Scientist: The target is a DUF1828 domain-containing protein from Enterococcaceae: MTQEELDVLKHHLSEDKTFIQDGYYRLRKLDETTYEFAFLVADACGATSVHPQITIEKQGDTWQAVKLLDFVSTPVETLVYSDDTSQTLTNRLEQLYQQCMKAINQ

The starting nanobody, numbered sequentially along its chain, is: EVQLVESGGGLVQPGGSLTLSCAASGFTYDILLMAWYRQAPGKKRELVAGIIDDGITNYADSVKGRFTISRDNAKNSVYLQMNSLRAEDTAVYYCAAMERGYPRGRGDGLYWGQGTLVTVSS

Structure prediction before any mutation:
């Protein structure tokens, strides 16, 4: 994820979840080098859960996916960065970004 | 230092009940996920139940309706109430936690307890 892409997310999203077309989106700043980017779905009682939430970490001028939680999937999905998971995490972050941009532009 | 300490395991008859507890300490960030996993001999470790910081739960199909997970954020503790126990529930039960942040130099972001044995036997 480029800094420009993160800046687009920061423009449209906040630390409070925001409903956009197909569900809720949230961008939380954990510190200067770490954000949480999430898509959230509501259950029948209105409580929301992450589907997924991706932690991103600053790597020079870009942002790398380092952790994923999907609490809606069966089984619950947890991924952390390794040589074996890096491409999967990158792809999942790109998918979530594109999903979010599609929702915003509709 | 991060610690997850399980308690409450033991021997119980089929149809009986047991409560597992796990106390967490030493985390730098808030705990996002607290969960119970179990591993029976010769089986893969499997998720039993999980709960995230907003109270949403997830259960394995094999325990739905019998087990209840809860957490006490003030004590950084998670509990598993196990009812209607069956022989198939016999396993070592592990407490697990995922920190909200990414703790650089602290491994994979998941922490595990040492496990507590639950034996269901007539």
């Amino acid at each position: 994820m480029t800094q420009e892409e993160l800046d687009v997310l920061k423009h449209h999203l906040s630390e409070d979840k925001t409903f956009i077309q197909d569900g809720y989106y949230r961008l939380r700043k954990l510190d200067e080098t770490t954000y949480e980017f999430a898509f959230l779905v509501a259950d029948a009682c209105g409580a929301t859960s992450v589907h997924p939430q991706i932690t991103i970490e600053k790597q020079g001028d870009t942002w790398q996916a380092v952790k994923l939680l999907d609490f809606v999937s069966t089984p619950v999905e947890t991924l952390v960065y390794s040589d074996d998971t890096s491409q999967t995490l990158t792809n999942r972050l790109e998918q979530l970004y594109q999903q979010c941009m599609k929702a915003i532009n509709q | 230092e991060v610690q997850l300490v399980e308690s409450g395991g033991g021997l119980v008859q089929p149809g009986g009940s047991l409560t597992l507890s796990c106390a967490a300490s030493g985390f730098t960030y808030d705990i996002l996920l607290m969960a119970w996993y179990r591993q029976a001999p010769g089986k893969k470790r499997e998720l039993v139940a999980g709960i995230i910081d907003d109270g949403i739960t997830n259960y394995a199909d094999s325990v739905k309706g019998r087990f209840t997970i809860s957490r006490d954020n003030a004590k950084n503790s998670v509990y598993l109430q196990m009812n209607s126990l069956r022989a198939e529930d016999t396993a070592v039960y592990y407490c697990a936690a995922m920190e909200r942040g990414y703790p650089r130099g602290r491994g994979d972001g998941l922490y595990w307890g040492q496990g507590t044995l639950v034996t269901v036997s007539s």

Colleague: All structures and outcomes here are computer predictions, not laboratory measurements.

Scientist: What does I52L do? The binder's Ile52, in CDR2, rests against target Phe71.

Colleague: It outperforms the starting design in silico and becomes the parent. Leu52 touches the same ring, so leucine's different branching probably fits it better.

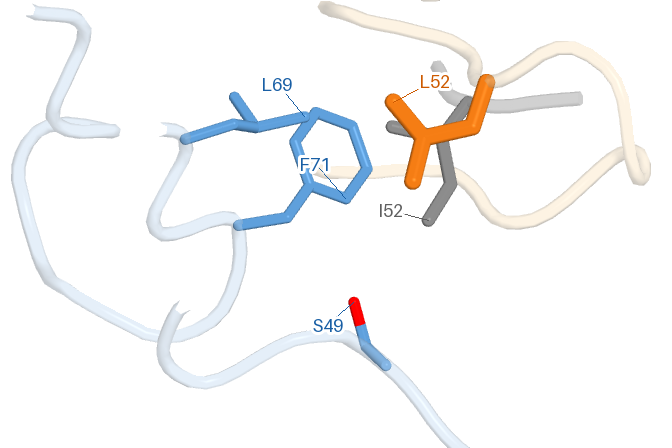
I52L beside target Leu69 and Phe71, with the old side chain gray, the new one orange and target residues blue. Only one of the repeated predictions is pictured each time, with dashes for its possible hydrogen bonds; the text goes by what most predictions agree on, which may be fewer bonds.

Scientist: And I51L+G109Y? Ile51 only grazes target Phe71, and Gly109, in CDR3, target Val80.

Colleague: That underperforms the parent by a wide margin. No reliable binding pose emerges, so contacts cannot tell us which mutation is responsible.

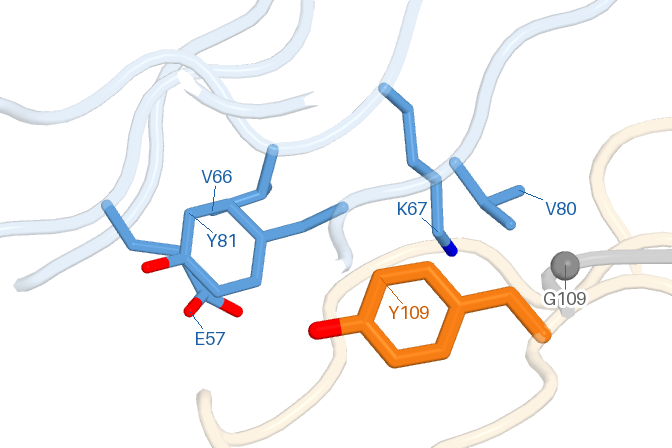
G109Y with target Val66, Val80 and Tyr81.

Scientist: What about D30S+D108N? Asp30 in CDR1 has no lasting target contact, and Asp108 in CDR3 brushes target Val80.

Colleague: The pair outperforms the parent in silico, and both carry forward. Binder Asn108 and Leu110 now lie against Val80, though binder Arg100 loses its packing with target Glu36. Removing a charge beside valine may help, but the mutations' effects aren't separated.

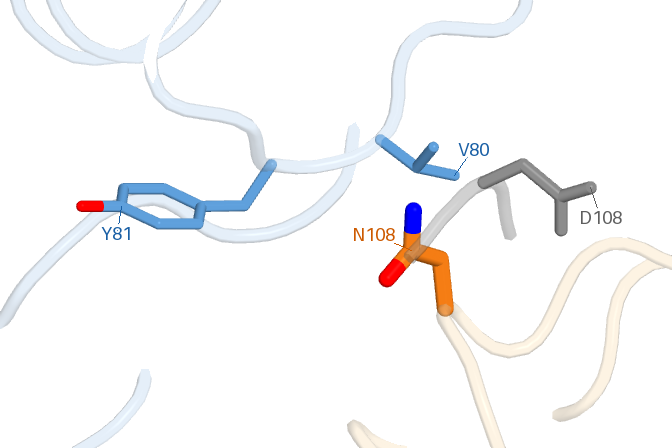
D108N near target Val80 and Tyr81, with the old binder laid onto the new pose.

Scientist: Take Y29S+N58R+Y102K. Tyr29 in CDR1 has no steady partner. Asn58 in CDR2 touches target Phe71 and Val76 and hydrogen-bonds to Phe71's backbone. Tyr102 in CDR3 lies on target Glu57, Val66 and Tyr81.

Colleague: In silico this outperforms the parent and replaces it. Arg58 extends the backbone bonding to target Val72 and Ser73. Lys102 forms a salt bridge with Glu57 and a hydrogen bond to target Thr33. These gains plausibly outweigh binder Arg104 losing its Glu57 bridge, and Asn108 and Leu110 easing off target Val80.

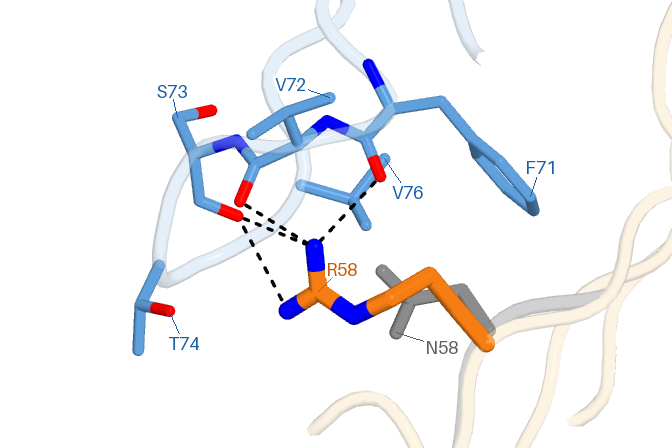
N58R beside target Phe71, Val72, Ser73 and Val76.

Scientist: Suppose K102Y alone restores tyrosine, replacing the lysine that bonds to target Thr33 and Glu57.

Colleague: It underperforms in silico, so Lys102 stays. Tyrosine again covers target Glu57, Val66 and Tyr81, but without those bonds. This acidic spot seems to prefer a positive charge to a ring.

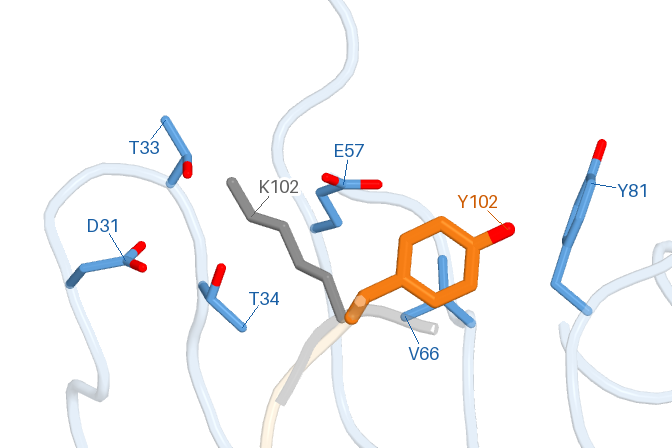
K102Y among target Thr33, Glu57, Val66 and Tyr81.

Scientist: How about R58K+K102Y, which also changes the arginine holding the target backbone from Phe71 to Ser73?

Colleague: This design also underperforms the parent. Lys58 bonds to target Thr74 and the Val72 and Ser73 backbone, while Tyr102 lacks the salt bridge. K102Y alone could account for the drop.

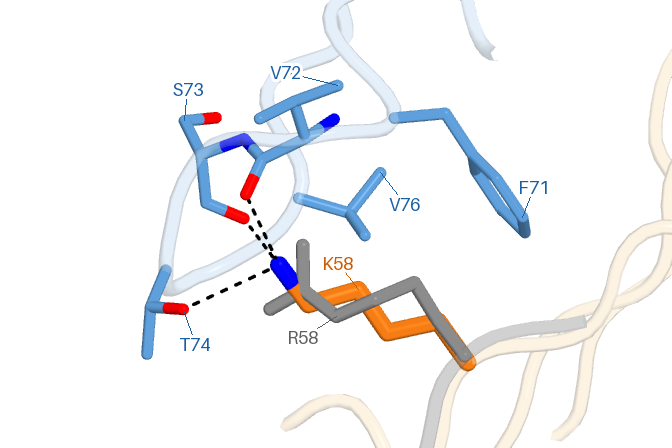
R58K beside target Val72, Ser73 and Thr74.

Scientist: What happens with I56L+R100W? Ile56 in CDR2 touches target Phe71. Arg100 in CDR3 rests on target Leu30 and pairs with Glu36, but sits near the target's like-charged Arg28.

Colleague: It heavily underperforms in silico. Leu56 keeps Phe71 and adds target Ser49, while Trp100 lies against Arg28 and Glu36. Losing the salt bridge may cost more than relieving the repulsion gains, though I56L could contribute.

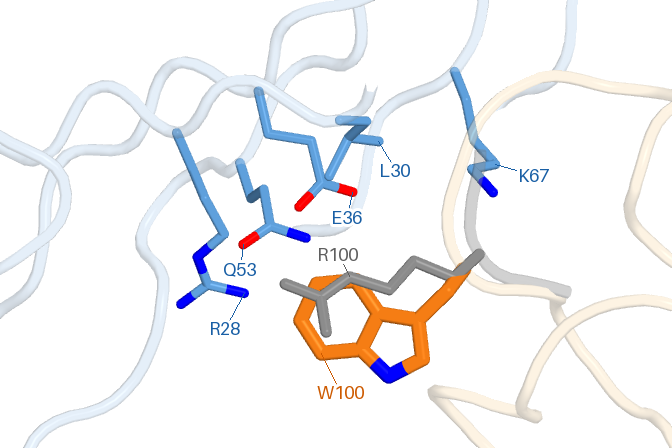
R100W among target Arg28, Leu30 and Glu36.

Scientist: And R58K+R100S+K102Y? The old residues hold the target's Phe71 loop, Glu36 and Glu57, respectively.

Colleague: The combination underperforms the parent by far. Lys58 still bonds to the loop, but Ser100 and Tyr102 only skim the target. The drop exceeds that of R58K+K102Y, suggesting that Arg100's reach and charge matter.

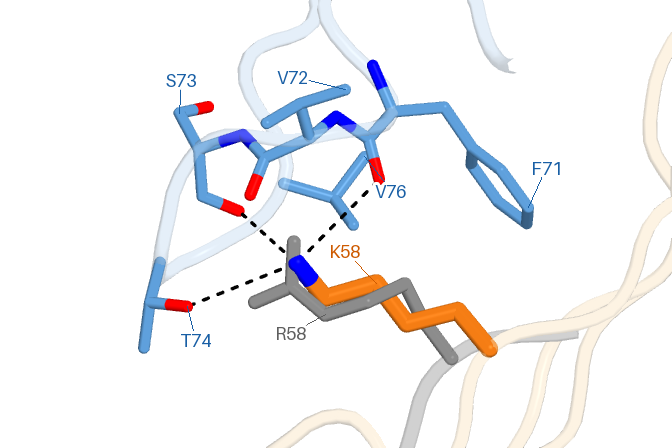
R58K against target Phe71, Thr74 and Val76.

Scientist: Consider G50R+R58K+L110F. Besides the loop-binding Arg58, it changes Gly50 in CDR2 and Leu110 in CDR3, which lightly touch target Phe71 and Thr78, respectively.

Colleague: In silico it underperforms severely, with no dependable pose. An arginine replacing tiny Gly50 might crowd the site around Phe71, but there are no contacts to confirm that.

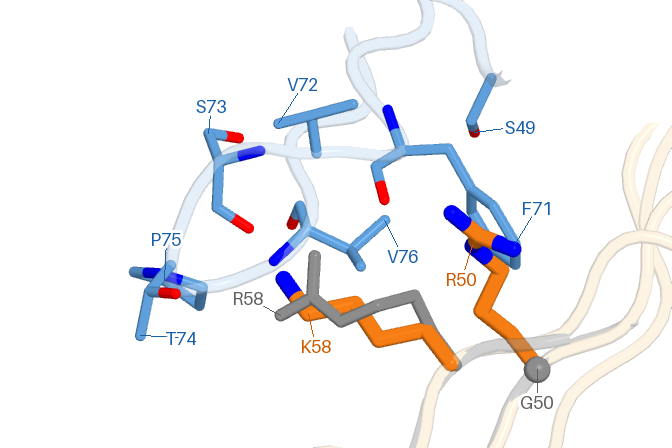
R58K and G50R near target Phe71 and Val76, with the variant laid onto the earlier design's pose.

Scientist: What does R58K do by itself, given arginine's bonds to the backbone of target Phe71, Val72 and Ser73?

Colleague: It roughly matches the parent, which keeps Arg58. Lysine trades the Phe71 bond for one to target Thr74 and preserves the packing. Either long, positive hydrogen-bond donor appears to suit this loop.

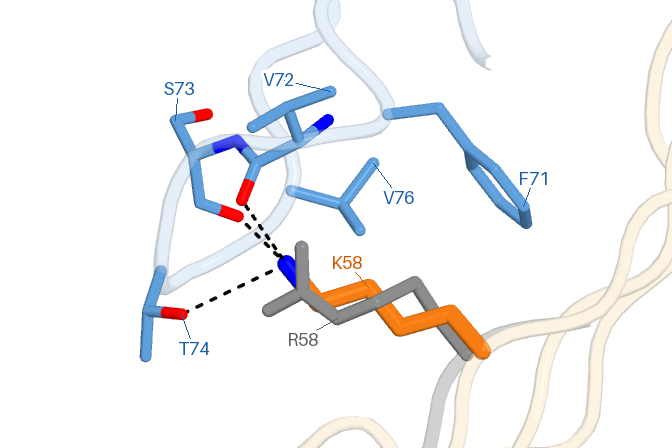
R58K alongside target Phe71, Val72, Ser73 and Thr74.

Scientist: How does L32D+R58N+K102Y fare? Leu32 in CDR1 meets target Leu69, Arg58 holds the loop, and Lys102 pairs with target Glu57.

Colleague: It greatly underperforms in silico. Asp32 bonds to target Gln53 and Lys67 but approaches the negative Glu36. Asn58 loses the Val72 and Ser73 bonds, and Tyr102 rests only on target Val66. Trading a hydrophobic contact for a charge near another acid probably adds to those losses.

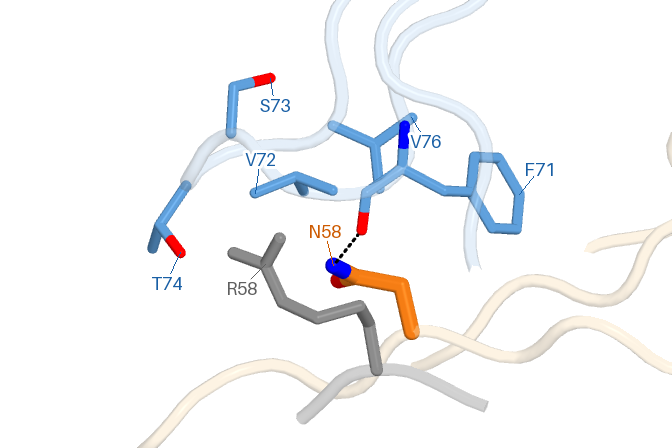
R58N beside target Phe71, Val72 and Ser73.

Scientist: What of I51Y+K102R+R106F? Ile51 grazes target Phe71, Lys102 bonds to target Thr33 and Glu57, and Arg106 in CDR3 skims target Val80 and Tyr81.

Colleague: This one underperforms by a large margin. Arg102 keeps the salt bridge without the Thr33 bond, Phe106 has no stable contact, and Tyr51 stays marginal. Those contacts explain little; perhaps tyrosine at 51, usually an inward-facing position, strains the nanobody.

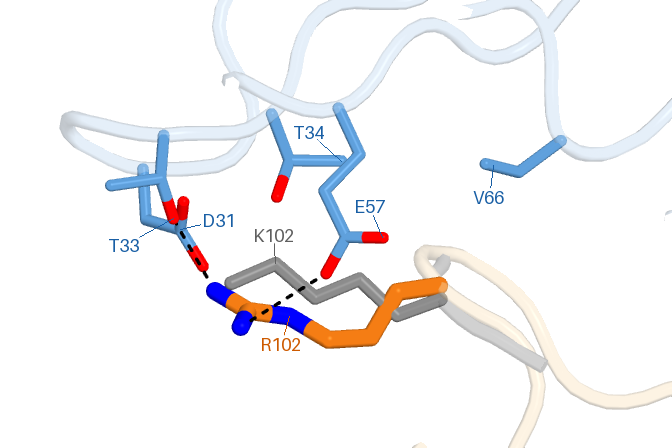
K102R near target Asp31, Thr33 and Glu57.

Scientist: And G50V+L52F+K102E? Gly50 borders target Phe71, Leu52 sits on target Leu69 and Phe71, and Lys102 bridges to target Glu57.

Colleague: It underperforms drastically in silico and yields no trustworthy pose. Glutamate would be expected to repel Glu57, and the larger side chains may crowd Phe71, but neither cause is isolated.

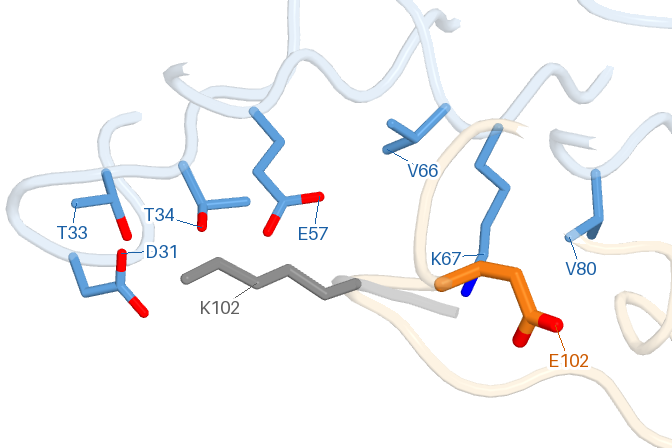
K102E near target Asp31 and Glu57, with the variant laid onto the earlier design's pose.

Scientist: Where does I51V+G109T land? The old residues make only glancing contact with target Phe71 and Val80, respectively.

Colleague: It underperforms the parent. Val51 remains peripheral, while binder Thr109 and Leu110 gain packing on target Thr78, so the contacts don't explain the decline. The binder may need glycine's flexibility or isoleucine's bulk for its own shape.

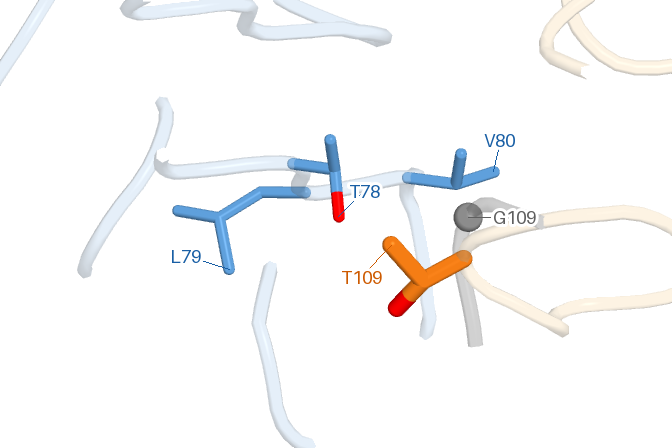
G109T beside target Thr78, Leu79 and Val80.

Scientist: What about L52K, at the leucine lying on target Leu69 and Phe71?

Colleague: In silico, lysine underperforms by a long way. It touches both residues and adds target Val50, but all are hydrophobic. Burying a charge there without a partner is probably costly.

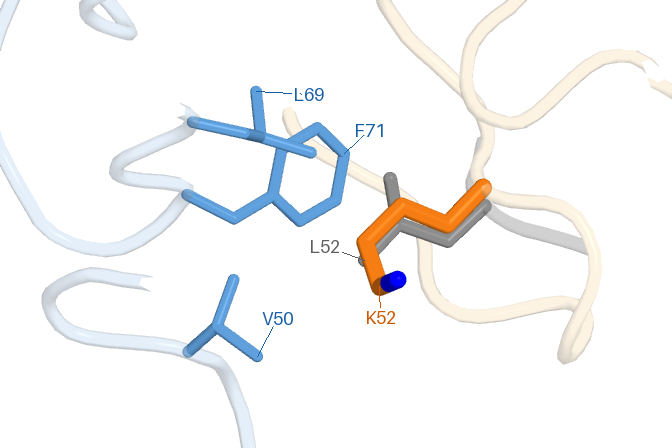
L52K among target Val50, Leu69 and Phe71.

Scientist: Take I56H+T57V+G101N. In CDR2, Ile56 rests on target Phe71 and Thr57 brushes it. In CDR3, Gly101 makes a backbone hydrogen bond with target Lys67.

Colleague: That design strongly underperforms. His56 bonds to the backbone of target Thr48 and Val57 changes little, but Asn101 loses the Lys67 bond. Neighboring Lys102 also loses its bond to target Thr33 and its packing on Glu57. Glycine may be what lets this stretch lie close to the target.

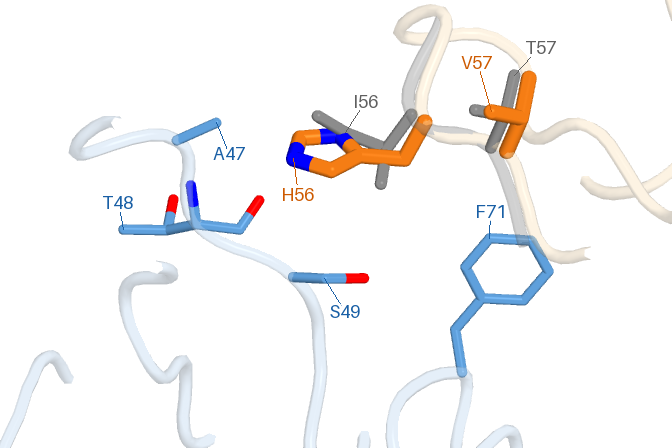
I56H and T57V near target Thr48, Ser49 and Phe71.

Scientist: How about K102R+P103V+R106P, all in CDR3? Lys102 bonds to target Thr33 and Glu57, Pro103 rests on target Val66 and Val80, and Arg106 skims target Val80 and Tyr81.

Colleague: It outperforms the parent in silico and takes its place. Arg102 bridges target Asp31 as well as Glu57 and keeps the Thr33 bond. Val103 makes a backbone hydrogen bond with target Lys67, perhaps using the amide hydrogen that proline lacks. Binder Arg104 settles on Val80, while Pro106 has no steady contact. Any of the mutations could contribute.

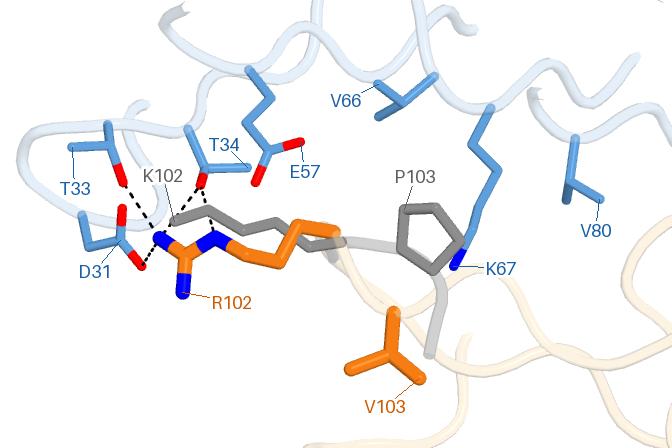
K102R and P103V with target Asp31, Thr33, Glu57 and Lys67.

Scientist: What does G50R do alone, where glycine scarcely meets target Phe71?

Colleague: It sharply underperforms the new parent, leaving no credible pose. Every design that enlarges Gly50 behaves this way, which suggests there is little room there.

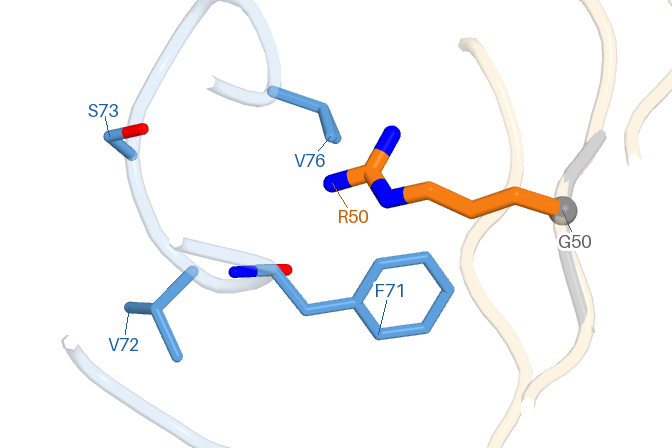
G50R near target Phe71 and Val76, with the variant laid onto the earlier design's pose.

Scientist: And I56T+R58N+R102Y? Ile56 touches target Phe71, Arg58 bonds along that loop through Thr74, and Arg102 engages target Asp31, Thr33 and Glu57.

Colleague: In silico it underperforms by a wide margin. Thr56 still touches Phe71, but Asn58 bonds only to that residue's backbone. Tyr102 lies on target Glu57 and Val66 without salt bridges, and binder Val103 loses its backbone bond. The thinner polar network is the likely cause.

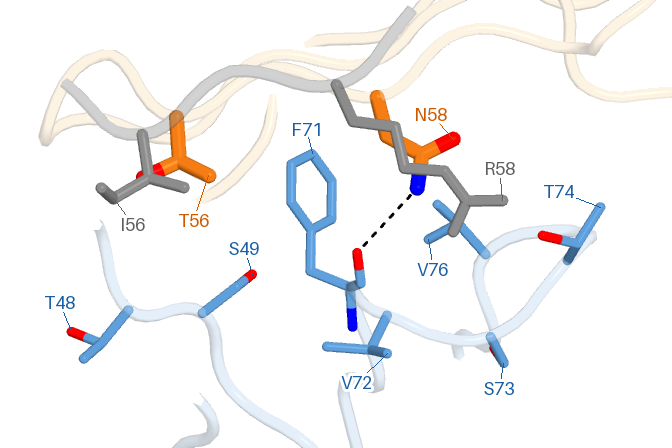
R58N and I56T beside target Thr48, Phe71, Ser73 and Thr74.

Scientist: Which design is best overall?

Colleague: The one carrying Y29S+D30S+I52L+N58R+Y102R+P103V+R106P+D108N. It far outperforms the start in silico, with a confidently predicted interface: EVQLVESGGGLVQPGGSLTLSCAASGFTSSILLMAWYRQAPGKKRELVAGILDDGITRYADSVKGRFTISRDNAKNSVYLQMNSLRAEDTAVYYCAAMERGRVRGPGNGLYWGQGTLVTVSS

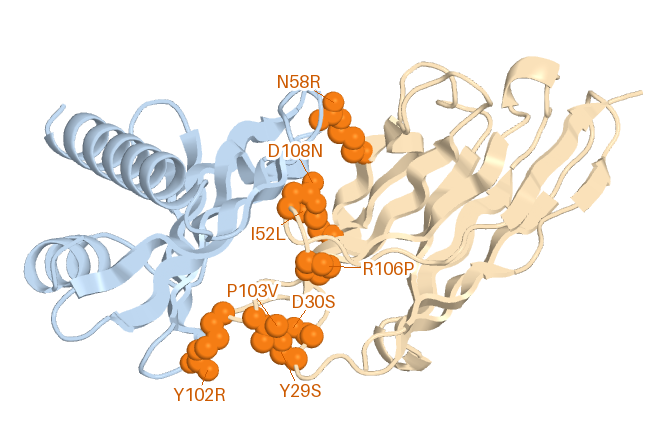
The whole final complex, with the target pale blue, the binder pale orange and side chains that differ from the start as orange spheres.

Scientist: So what does this target want from a binder?

Colleague: The predictions favor hydrophobic side chains around target Leu69 and Phe71, supplied by binder Leu32, Leu33, Leu52 and Ile56. Beside them, arginine or lysine at binder position 58 hydrogen-bonds to the target's loop.

In CDR3 they favor positive charges facing the target's acids: Arg100 for Glu36, Arg102 for Asp31 and Glu57, and Arg104 for Glu57. Binder Glu99, Gly101 and Val103 add backbone hydrogen bonds with target Lys67.

They argue most clearly against bulk at binder position 50, lysine at 52 and tyrosine at 102. Replacing Leu32, Ile51, Ile56, Arg100, Gly101 or Gly109, or putting an acid at 102, also looks risky, although that evidence comes only from combined mutations.